Client: The target is an aldolase from Alphaproteobacteria.

Target sequence: MSDAFSEREKGFEAKFQHDQELEFKINARRDKLFGLWAAEAMGMAGGGAEAYARSVVAADLEEKGDDDIIRKVLRDLEQHDVDMTEGRLRIKLDKFHAEARRQMMAEIEQGKSQ

Starting minibinder: PPPGAGARERKQRVLDEYLRRFPGSSPEVRAAIRRAVADAPDDASEDELKQRVAQALPELFLDQDQ

The two are predicted to dock like this:
């Protein structure tokens, strides 16, 4: 087995590890975008909106699955008198997932150096 | 049983759950999970342990955007 073959095998493993970590980051970015949108709907701005978005990311990391962040955001919107439904929030979350993926893929293709 | 009885088992369960959930995570992320669990009080519930881990991670997953 040549050193060149071993180097290619190591390259595939590094890329696979990087791709798995990328999925975690895409999900966190989705949650941040979703939280910022909800924060704006509630009248938050600047650091307050950023802090809210971070709390949405943390809530998703606390439990697996999207139901917890959907319920959290719905409850918070209701407390701020924002008319919203769970179904509409799920649609928004799906859109932000697609947007987060596009942003992350664009960043990787432009910043890739290996 | 004294307070803290089963603390090691609760901490290990939460640690194993998070390490399994993020199998491709960087060493920094894995260290943050371990630290958050280890720093928790011995009487912390599994829910409190999860909250501590969840609060330690967002900066690490979002840092690449800054």
């Amino acid at each position: 087995m040549s050193d060149a073959f071993s180097e290619r095998e190591k390259g595939f493993e590094a890329k696979f590890q990087h791709d798995q970590e990328l999925e975690f980051k895409i999900n966190a970015r989705r949650d941040k975008l979703f939280g910022l949108w909800a924060a704006e709907a509630m009248g938050m701005a600047g650091g307050g909106a950023e802090a809210y978005a971070r709390s949405v990311v943390a809530a998703d990391l606390e439990e697996k699955g999207d139901d917890d962040i959907i319920r959290k955001v719905l409850r918070d919107l209701e407390q701020h008198d924002v008319d919203m439904t769970e179904g509409r929030l799920r649609i928004k979350l799906d859109k932000f997932h697609a947007e987060a993926r596009r942003q992350m893929m664009a960043e990787i293709e432009q910043g890739k150096s290996q | 049983p004294p307070p803290g009885a089963g603390a090691r088992e609760r901490k290990q369960r939460v640690l194993d759950e998070y390490l399994r959930r993020f199998p491709g995570s960087s060493p920094e992320v894995r260290a943050a999970i371990r630290r958050a669990v280890a720093d928790a009080p011995d009487d912390a519930s599994e829910d409190e342990l999860k909250q501590r881990v969840a609060q330690a991670l967002p900066e690490l997953f979002l840092d690449q955007d800054q």

All structures and outcomes here come from computation, not from experiment. What does the binder mutation S25A do?

Consultant: Binder Ser25 sits in a loop and has no lasting contact with the target. The mutation is predicted to improve binding, so this mutant becomes the incumbent, the design on which further mutations are made. Alanine grazes target Phe24, and a methyl group probably suits that aromatic neighbour better than a hydroxyl does.

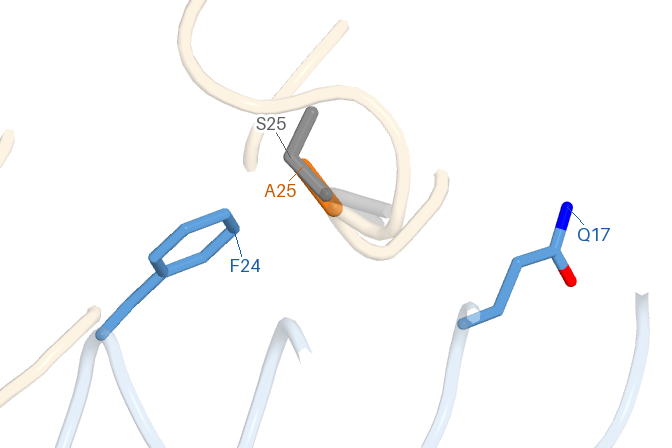
S25A near target Gln17 and Phe24, with the old side chain in gray, the new one in orange and target residues in blue. The close-ups each come from a single predicted structure, whose polar contacts are dashed; the text follows the consensus of the predictions, so the two can differ.

Client: What about Q64G?

Consultant: Gln64, in the binder's third helix, does not engage the target in this design. The change is predicted to be neutral and is not kept. Glycine makes no contact either.

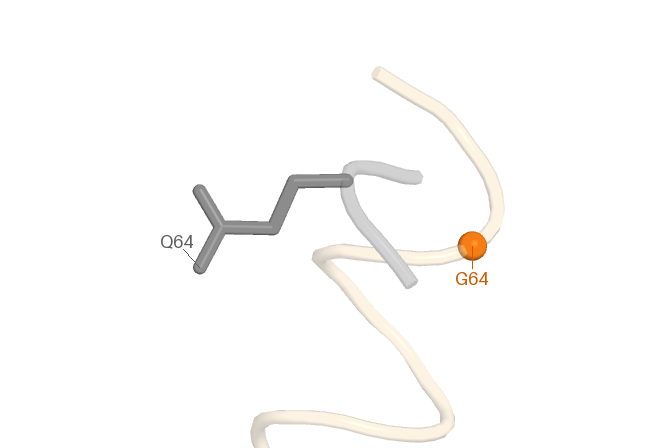
Q64G, with the old binder laid onto the new pose and no target residue near enough to draw.

Client: And E59P, in the same helix?

Consultant: Binder Glu59 just brushes target Arg54. Proline is predicted to impair binding severely, so the incumbent stays. The mutant cannot be placed on the target with confidence. Proline restricts the backbone and lacks an amide hydrogen, which may be awkward directly after binder Pro58.

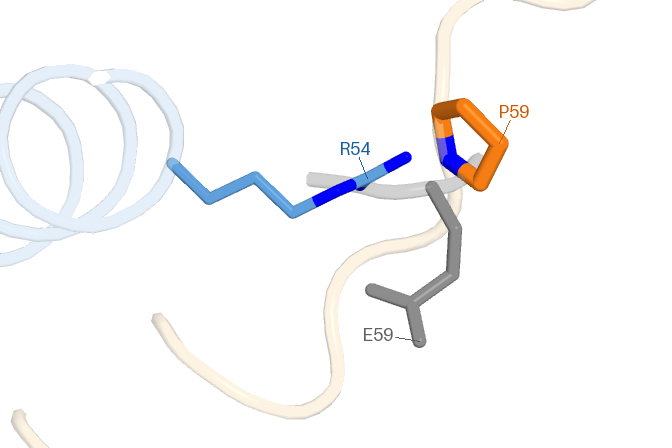
E59P beside target Arg54, with the mutant laid onto the earlier design's pose.

Client: How does F22L fare?

Consultant: Phe22, in the binder's first helix, rests against target Phe24 and Leu61. Leucine is predicted to be strongly deleterious and is dropped. No reliable binding arrangement emerges. Leucine is still hydrophobic, so the ring's size and flat shape probably matter.

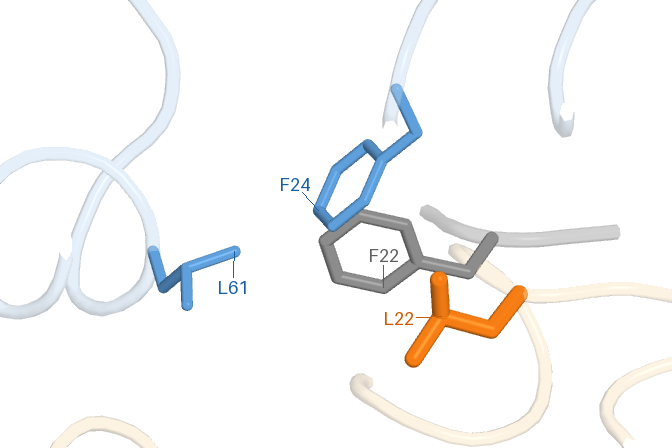
F22L with target Phe24 and Leu61.

Client: What happens with D63P?

Consultant: Binder Asp63, in the third helix, forms a salt bridge with target Arg29, though it also lies near the like-charged target Glu107. The mutation is predicted to impair binding and is not adopted. Proline still leans on that arginine but cannot pair with its charge, and binder Arg21 loses its packing against target Leu61. Either loss could contribute, as could strain in the helix.

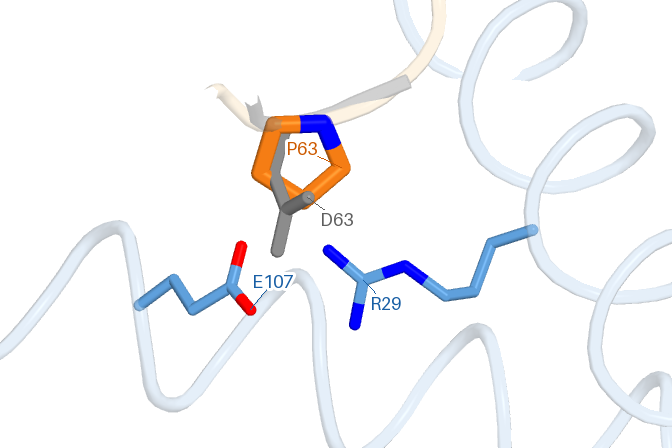
D63P with target Arg29 and Glu107.

Client: What does F22I give?

Consultant: This again removes the binder ring that meets target Phe24 and Leu61. It is predicted to impair binding greatly, and phenylalanine stays. As with leucine, the modelled complex is uncertain, which reinforces the idea that a smaller aliphatic group cannot stand in for the ring.

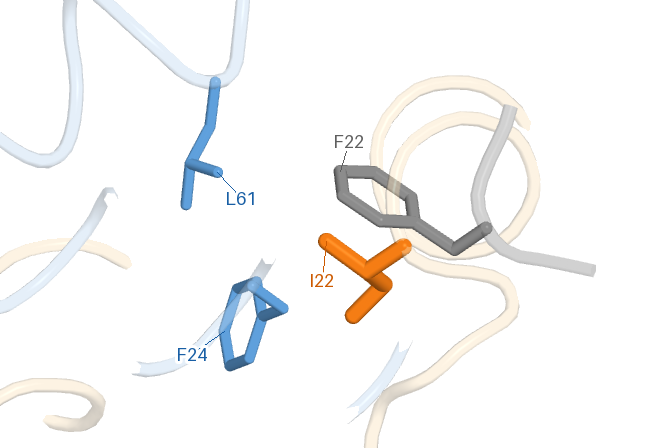
F22I with target Phe24 and Leu61.

Client: And P58V?

Consultant: Binder Pro58, in the third helix, lies against target Val57, Ala58 and Leu61. Valine is predicted to be beneficial and joins S25A in the incumbent. It contacts target Arg54, Val57 and Ala58. Elsewhere, binder Ser26 gains a hydrogen bond to target Glu21, binder Leu57 meets target Leu61, and binder Asp63 forms a salt bridge with target Arg54. Such scattered gains suggest that replacing proline lets the binder settle differently while keeping this spot nonpolar.

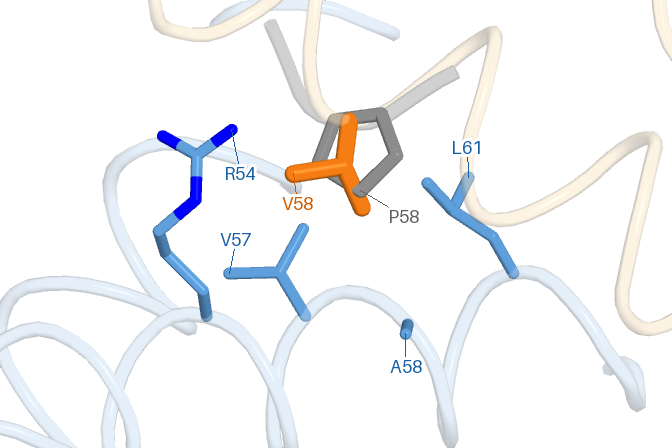
P58V with target Arg54, Val57, Ala58 and Leu61.

Client: What about G24S together with A25S?

Consultant: In the binder's loop, Gly24 makes a backbone hydrogen bond to target Gln20, while Ala25 lightly touches target Glu21 and Phe24. The pair is predicted to be highly deleterious and is discarded. Binder Ser24 only skims target Glu21, binder Ser25 has no stable contact, and binder Leu62 comes away from target Ala28 and Lys32. A reshaped loop may shift the whole binder, but the two mutations' shares cannot be separated.

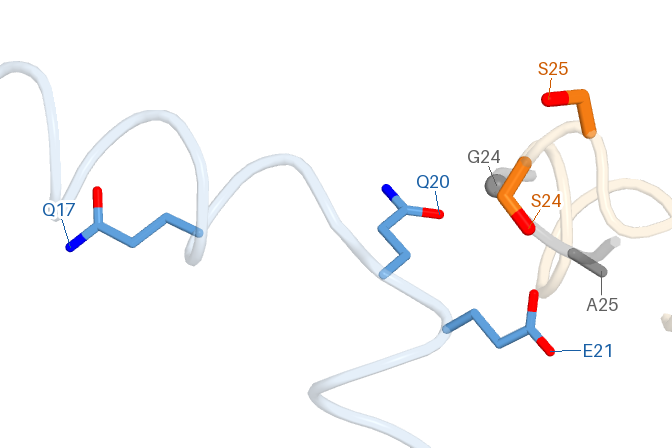
G24S and A25S with target Gln17, Gln20 and Glu21.

Client: How about L62E?

Consultant: Binder Leu62, in the third helix, nestles against target Ala28, Lys32 and Val57. Glutamate is predicted to impair binding sharply, so leucine remains. There is no trustworthy placement for the mutant. Despite the nearby lysine, this patch probably needs a nonpolar partner, since burying a carboxylate is costly.

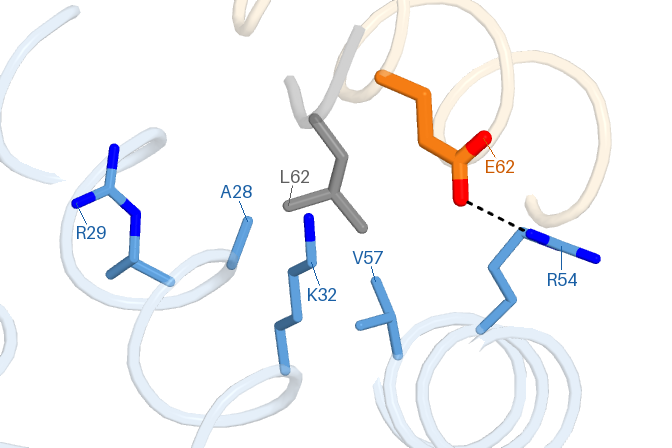
L62E with target Ala28, Arg29, Lys32, Arg54 and Val57.

Client: What does G24L do on its own?

Consultant: It replaces the binder glycine whose backbone bonds to target Gln20. The mutation is predicted to be strongly deleterious and is set aside. Leucine presses against the same glutamine, but the hydrogen bond is gone. Glycine may permit a loop shape that residues with side chains adopt poorly.

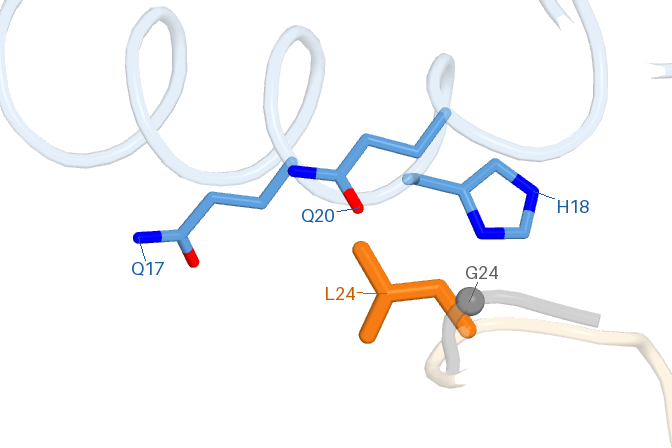
G24L with target Gln17, His18 and Gln20.

Client: And Q51A?

Consultant: Binder Gln51, in the third helix, lies against target Glu62. Alanine is predicted to be neutral, leaving the incumbent unchanged. It hardly reaches that glutamate, so the longer side chain's contact seems to add little.

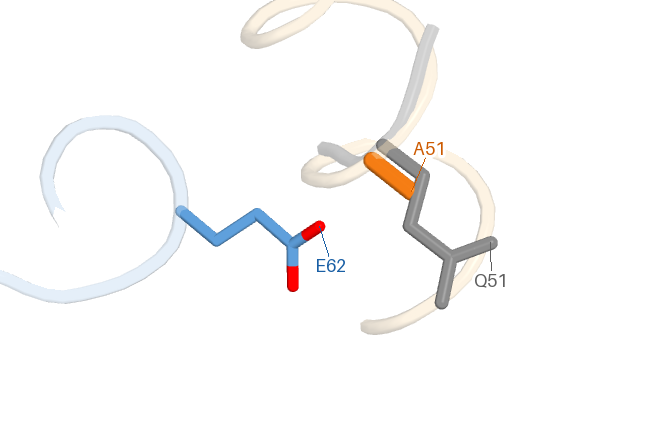
Q51A with target Glu62.

Client: What comes of P27S?

Consultant: Pro27, in the binder's second helix, has no regular partner on the target. Binding is predicted to stay about the same, and proline is retained. Serine finds no partner either.

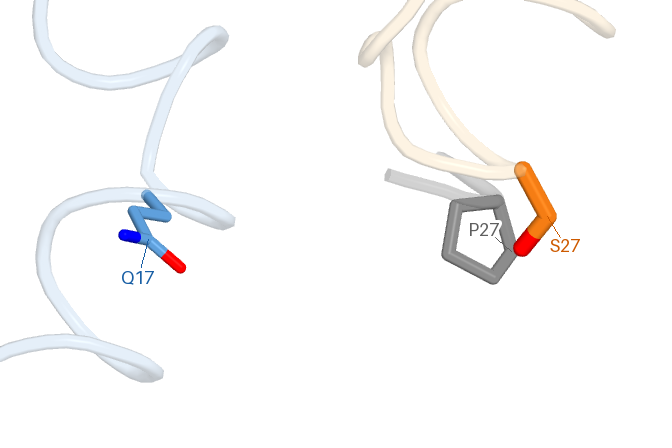
P27S with target Gln17.

Client: What about Q66K?

Consultant: Gln66 ends the binder chain and makes no persistent target contact. The mutation is predicted to be neutral and is not carried forward. Lysine also stays clear, so its charge apparently has nothing to pair with on the target.

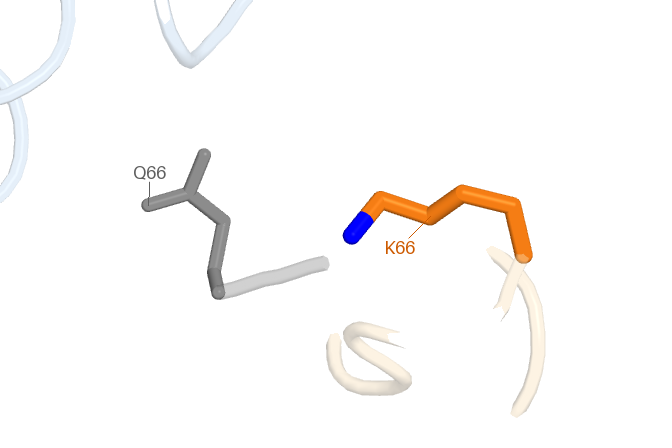
Q66K, with the old binder laid onto the new pose and no target residue within drawing range.

Client: How do Y18I and R21M fare together?

Consultant: Both positions are in the binder's first helix. Tyr18 hydrogen-bonds to the backbone of target Leu61 and Glu62. Binder Arg21 bonds to the backbone of target Asp60 and Leu61 and lies along target Leu61 and Lys64. The double mutation is predicted to impair binding and is not kept.

Isoleucine loses touch with the target, and methionine only brushes target Phe24, Leu61, Glu62 and Lys64. Binder Lys50 loses its salt bridge to target Glu63, and binder Ala54 leaves target Glu62, although binder Asp47 escapes its like-charge encounter with target Glu63. Neither new side chain can donate a hydrogen bond, which plausibly explains the combined result.

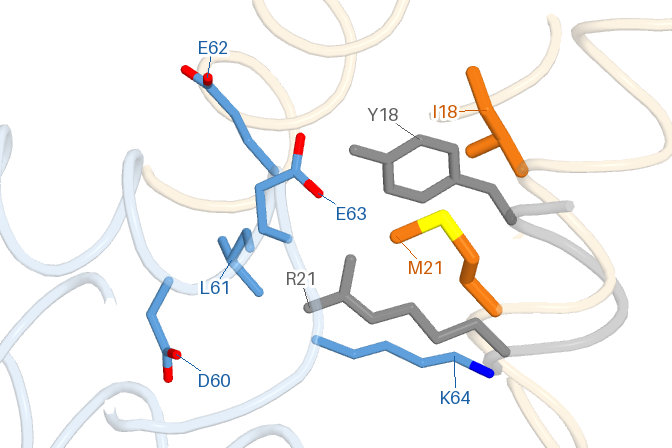
Y18I and R21M with target Asp60, Leu61, Glu62, Glu63 and Lys64.

Client: And R21H with G24W?

Consultant: Binder Arg21 holds the backbone of target Asp60 and Leu61, and binder Gly24 bonds to target Gln20. Together the mutations are predicted to be severely deleterious, so the incumbent stands. Histidine meets target Glu63, and tryptophan spreads over target Gln17, Gln20, Glu21 and Phe24, but neither preserves the old hydrogen bonds. Binder Tyr18 also loses its bond to target Glu62, and binder Asp47 and Lys50 part from target Glu63. The added bulk seemingly cannot make up for well-placed polar contacts.

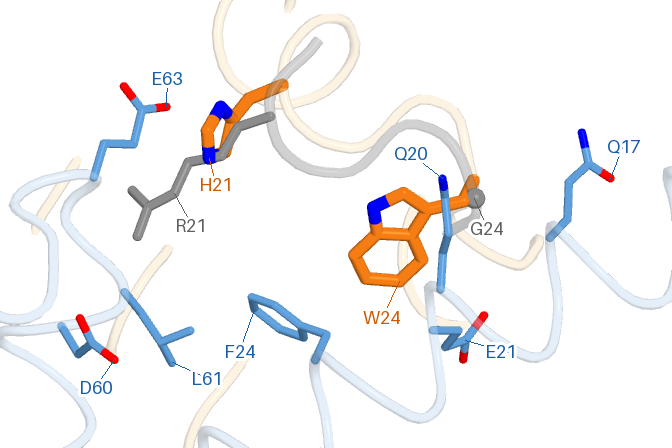
R21H and G24W with target Gln17, Gln20, Glu21, Phe24, Asp60, Leu61 and Glu63.

Client: What about P23R with Q64G?

Consultant: Binder Pro23, in the loop, grazes target Gln20 and Phe24, and binder Gln64 now hydrogen-bonds to target Lys25. The pair is predicted to improve binding, and both enter the incumbent. Neither new residue holds a target contact. Binder Ala25 settles onto target Phe24, while binder Leu57 leaves target Leu61 and binder Asp63 loses its salt bridge to target Arg54.

The loop may sit better, but the contacts do not clearly explain the gain. Q64G alone is predicted to be neutral in an earlier design with different contacts, which is not enough to credit P23R here.

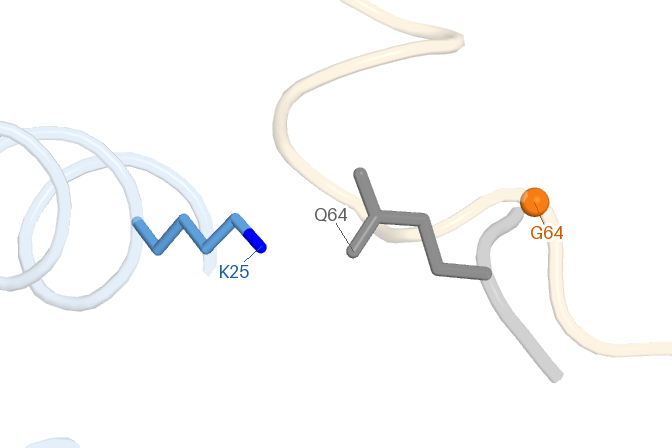
Q64G with target Lys25.

Client: What does R21F do?

Consultant: Binder Arg21 still bonds to the backbone of target Asp60 and Leu61 and rests on target Lys64. Phenylalanine is predicted to be deleterious, so arginine stays. The ring contacts target Phe24 and Lys64 but cannot supply those hydrogen bonds. Also lost are the links from binder Tyr18 to target Glu62, binder Phe22 to target Leu61, and binder Lys50 to target Glu63. Arginine probably helps hold this whole region in register.

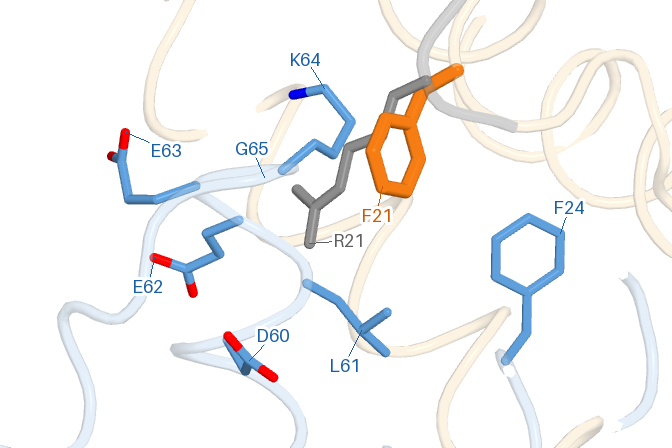
R21F with target Phe24 and the stretch from Asp60 to Gly65.

Client: And A44S?

Consultant: Ala44 lies in a binder loop away from the target. Serine is predicted to leave binding essentially unchanged and is not taken up. It likewise makes no contact.

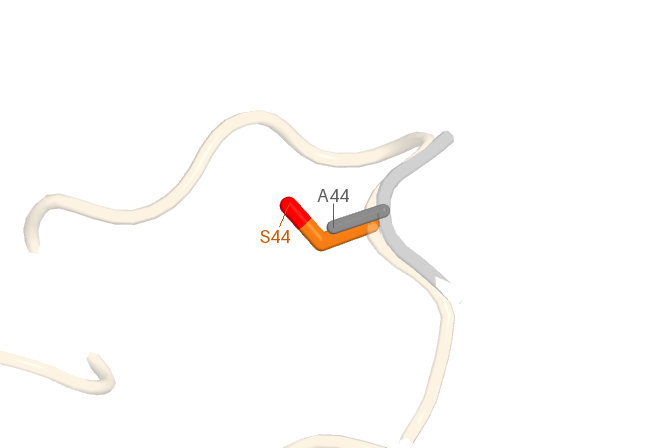
A44S, with no target residue close enough to show.

Client: What does E59P do in the present incumbent?

Consultant: Here binder Glu59 forms a salt bridge with target Arg54. This time the mutation is predicted to be beneficial, and it is kept. Proline only brushes the arginine, so the contacts do not account for the gain. One possibility is that, with valine at binder position 58, the mutation no longer creates consecutive prolines. However, P23R and Q64G also distinguish this background from the earlier one.

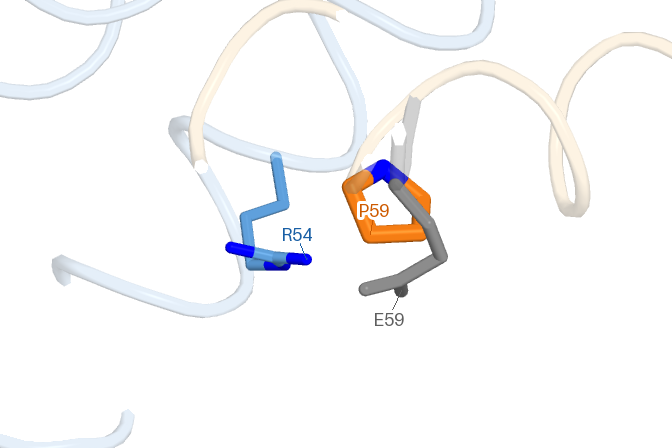
E59P with target Arg54.

Client: Which design is best overall?

Consultant: The one carrying P23R, S25A, P58V, E59P and Q64G. It is predicted to bind far better than the starting design, and its interface is modelled with confidence.

Final sequence: PPPGAGARERKQRVLDEYLRRFRGASPEVRAAIRRAVADAPDDASEDELKQRVAQALVPLFLDGDQ

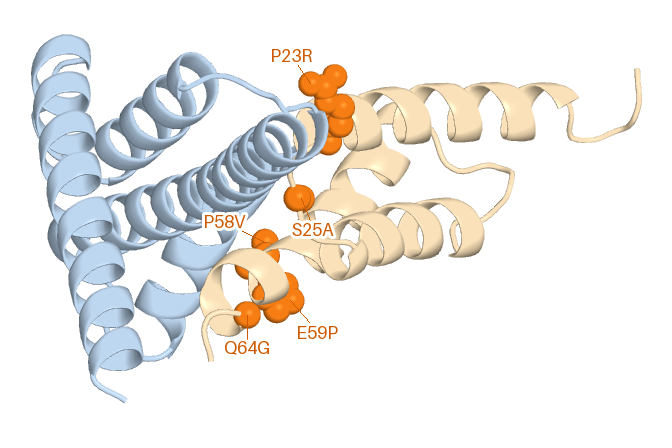
The whole final complex, with the target in pale blue, the binder in pale orange and side chains that differ from the start as orange spheres.

Client: So what does this target want from a binder?

Consultant: The predictions favor nonpolar side chains against the target's helices, flanked by hydrogen bonds. Binder Phe22 and Phe61 cover target Phe24 and Leu61, and binder Leu62 meets target Ala28, Lys32 and Val57. Binder Ala54 and Val58 fit around target Ala58, with valine favored over proline. The roles of binder Ala54 and Phe61 rest on modelled contacts alone.

On one flank, the predictions favor hydrogen-bond donors, binder Tyr18 and Arg21, reaching the target's backbone from Asp60 to Glu62, with binder Lys50 pairing with target Glu63 nearby. On the other, they favor small residues in the binder loop: Gly24 bonding to target Gln20 and Ala25 against target Phe24, beside a backbone bond from binder Ser26 to target Glu21.

They disfavor leucine or isoleucine at binder position 22, a negative charge at 62, a side chain at 24, and trading the hydrogen bonds of Arg21 for bulk. The substitutions at binder positions 27, 44, 51 and 66 make little predicted difference. Proline in the third helix needs judging case by case: it is disfavored at 63, while at 59 its predicted effect reverses with the surrounding sequence.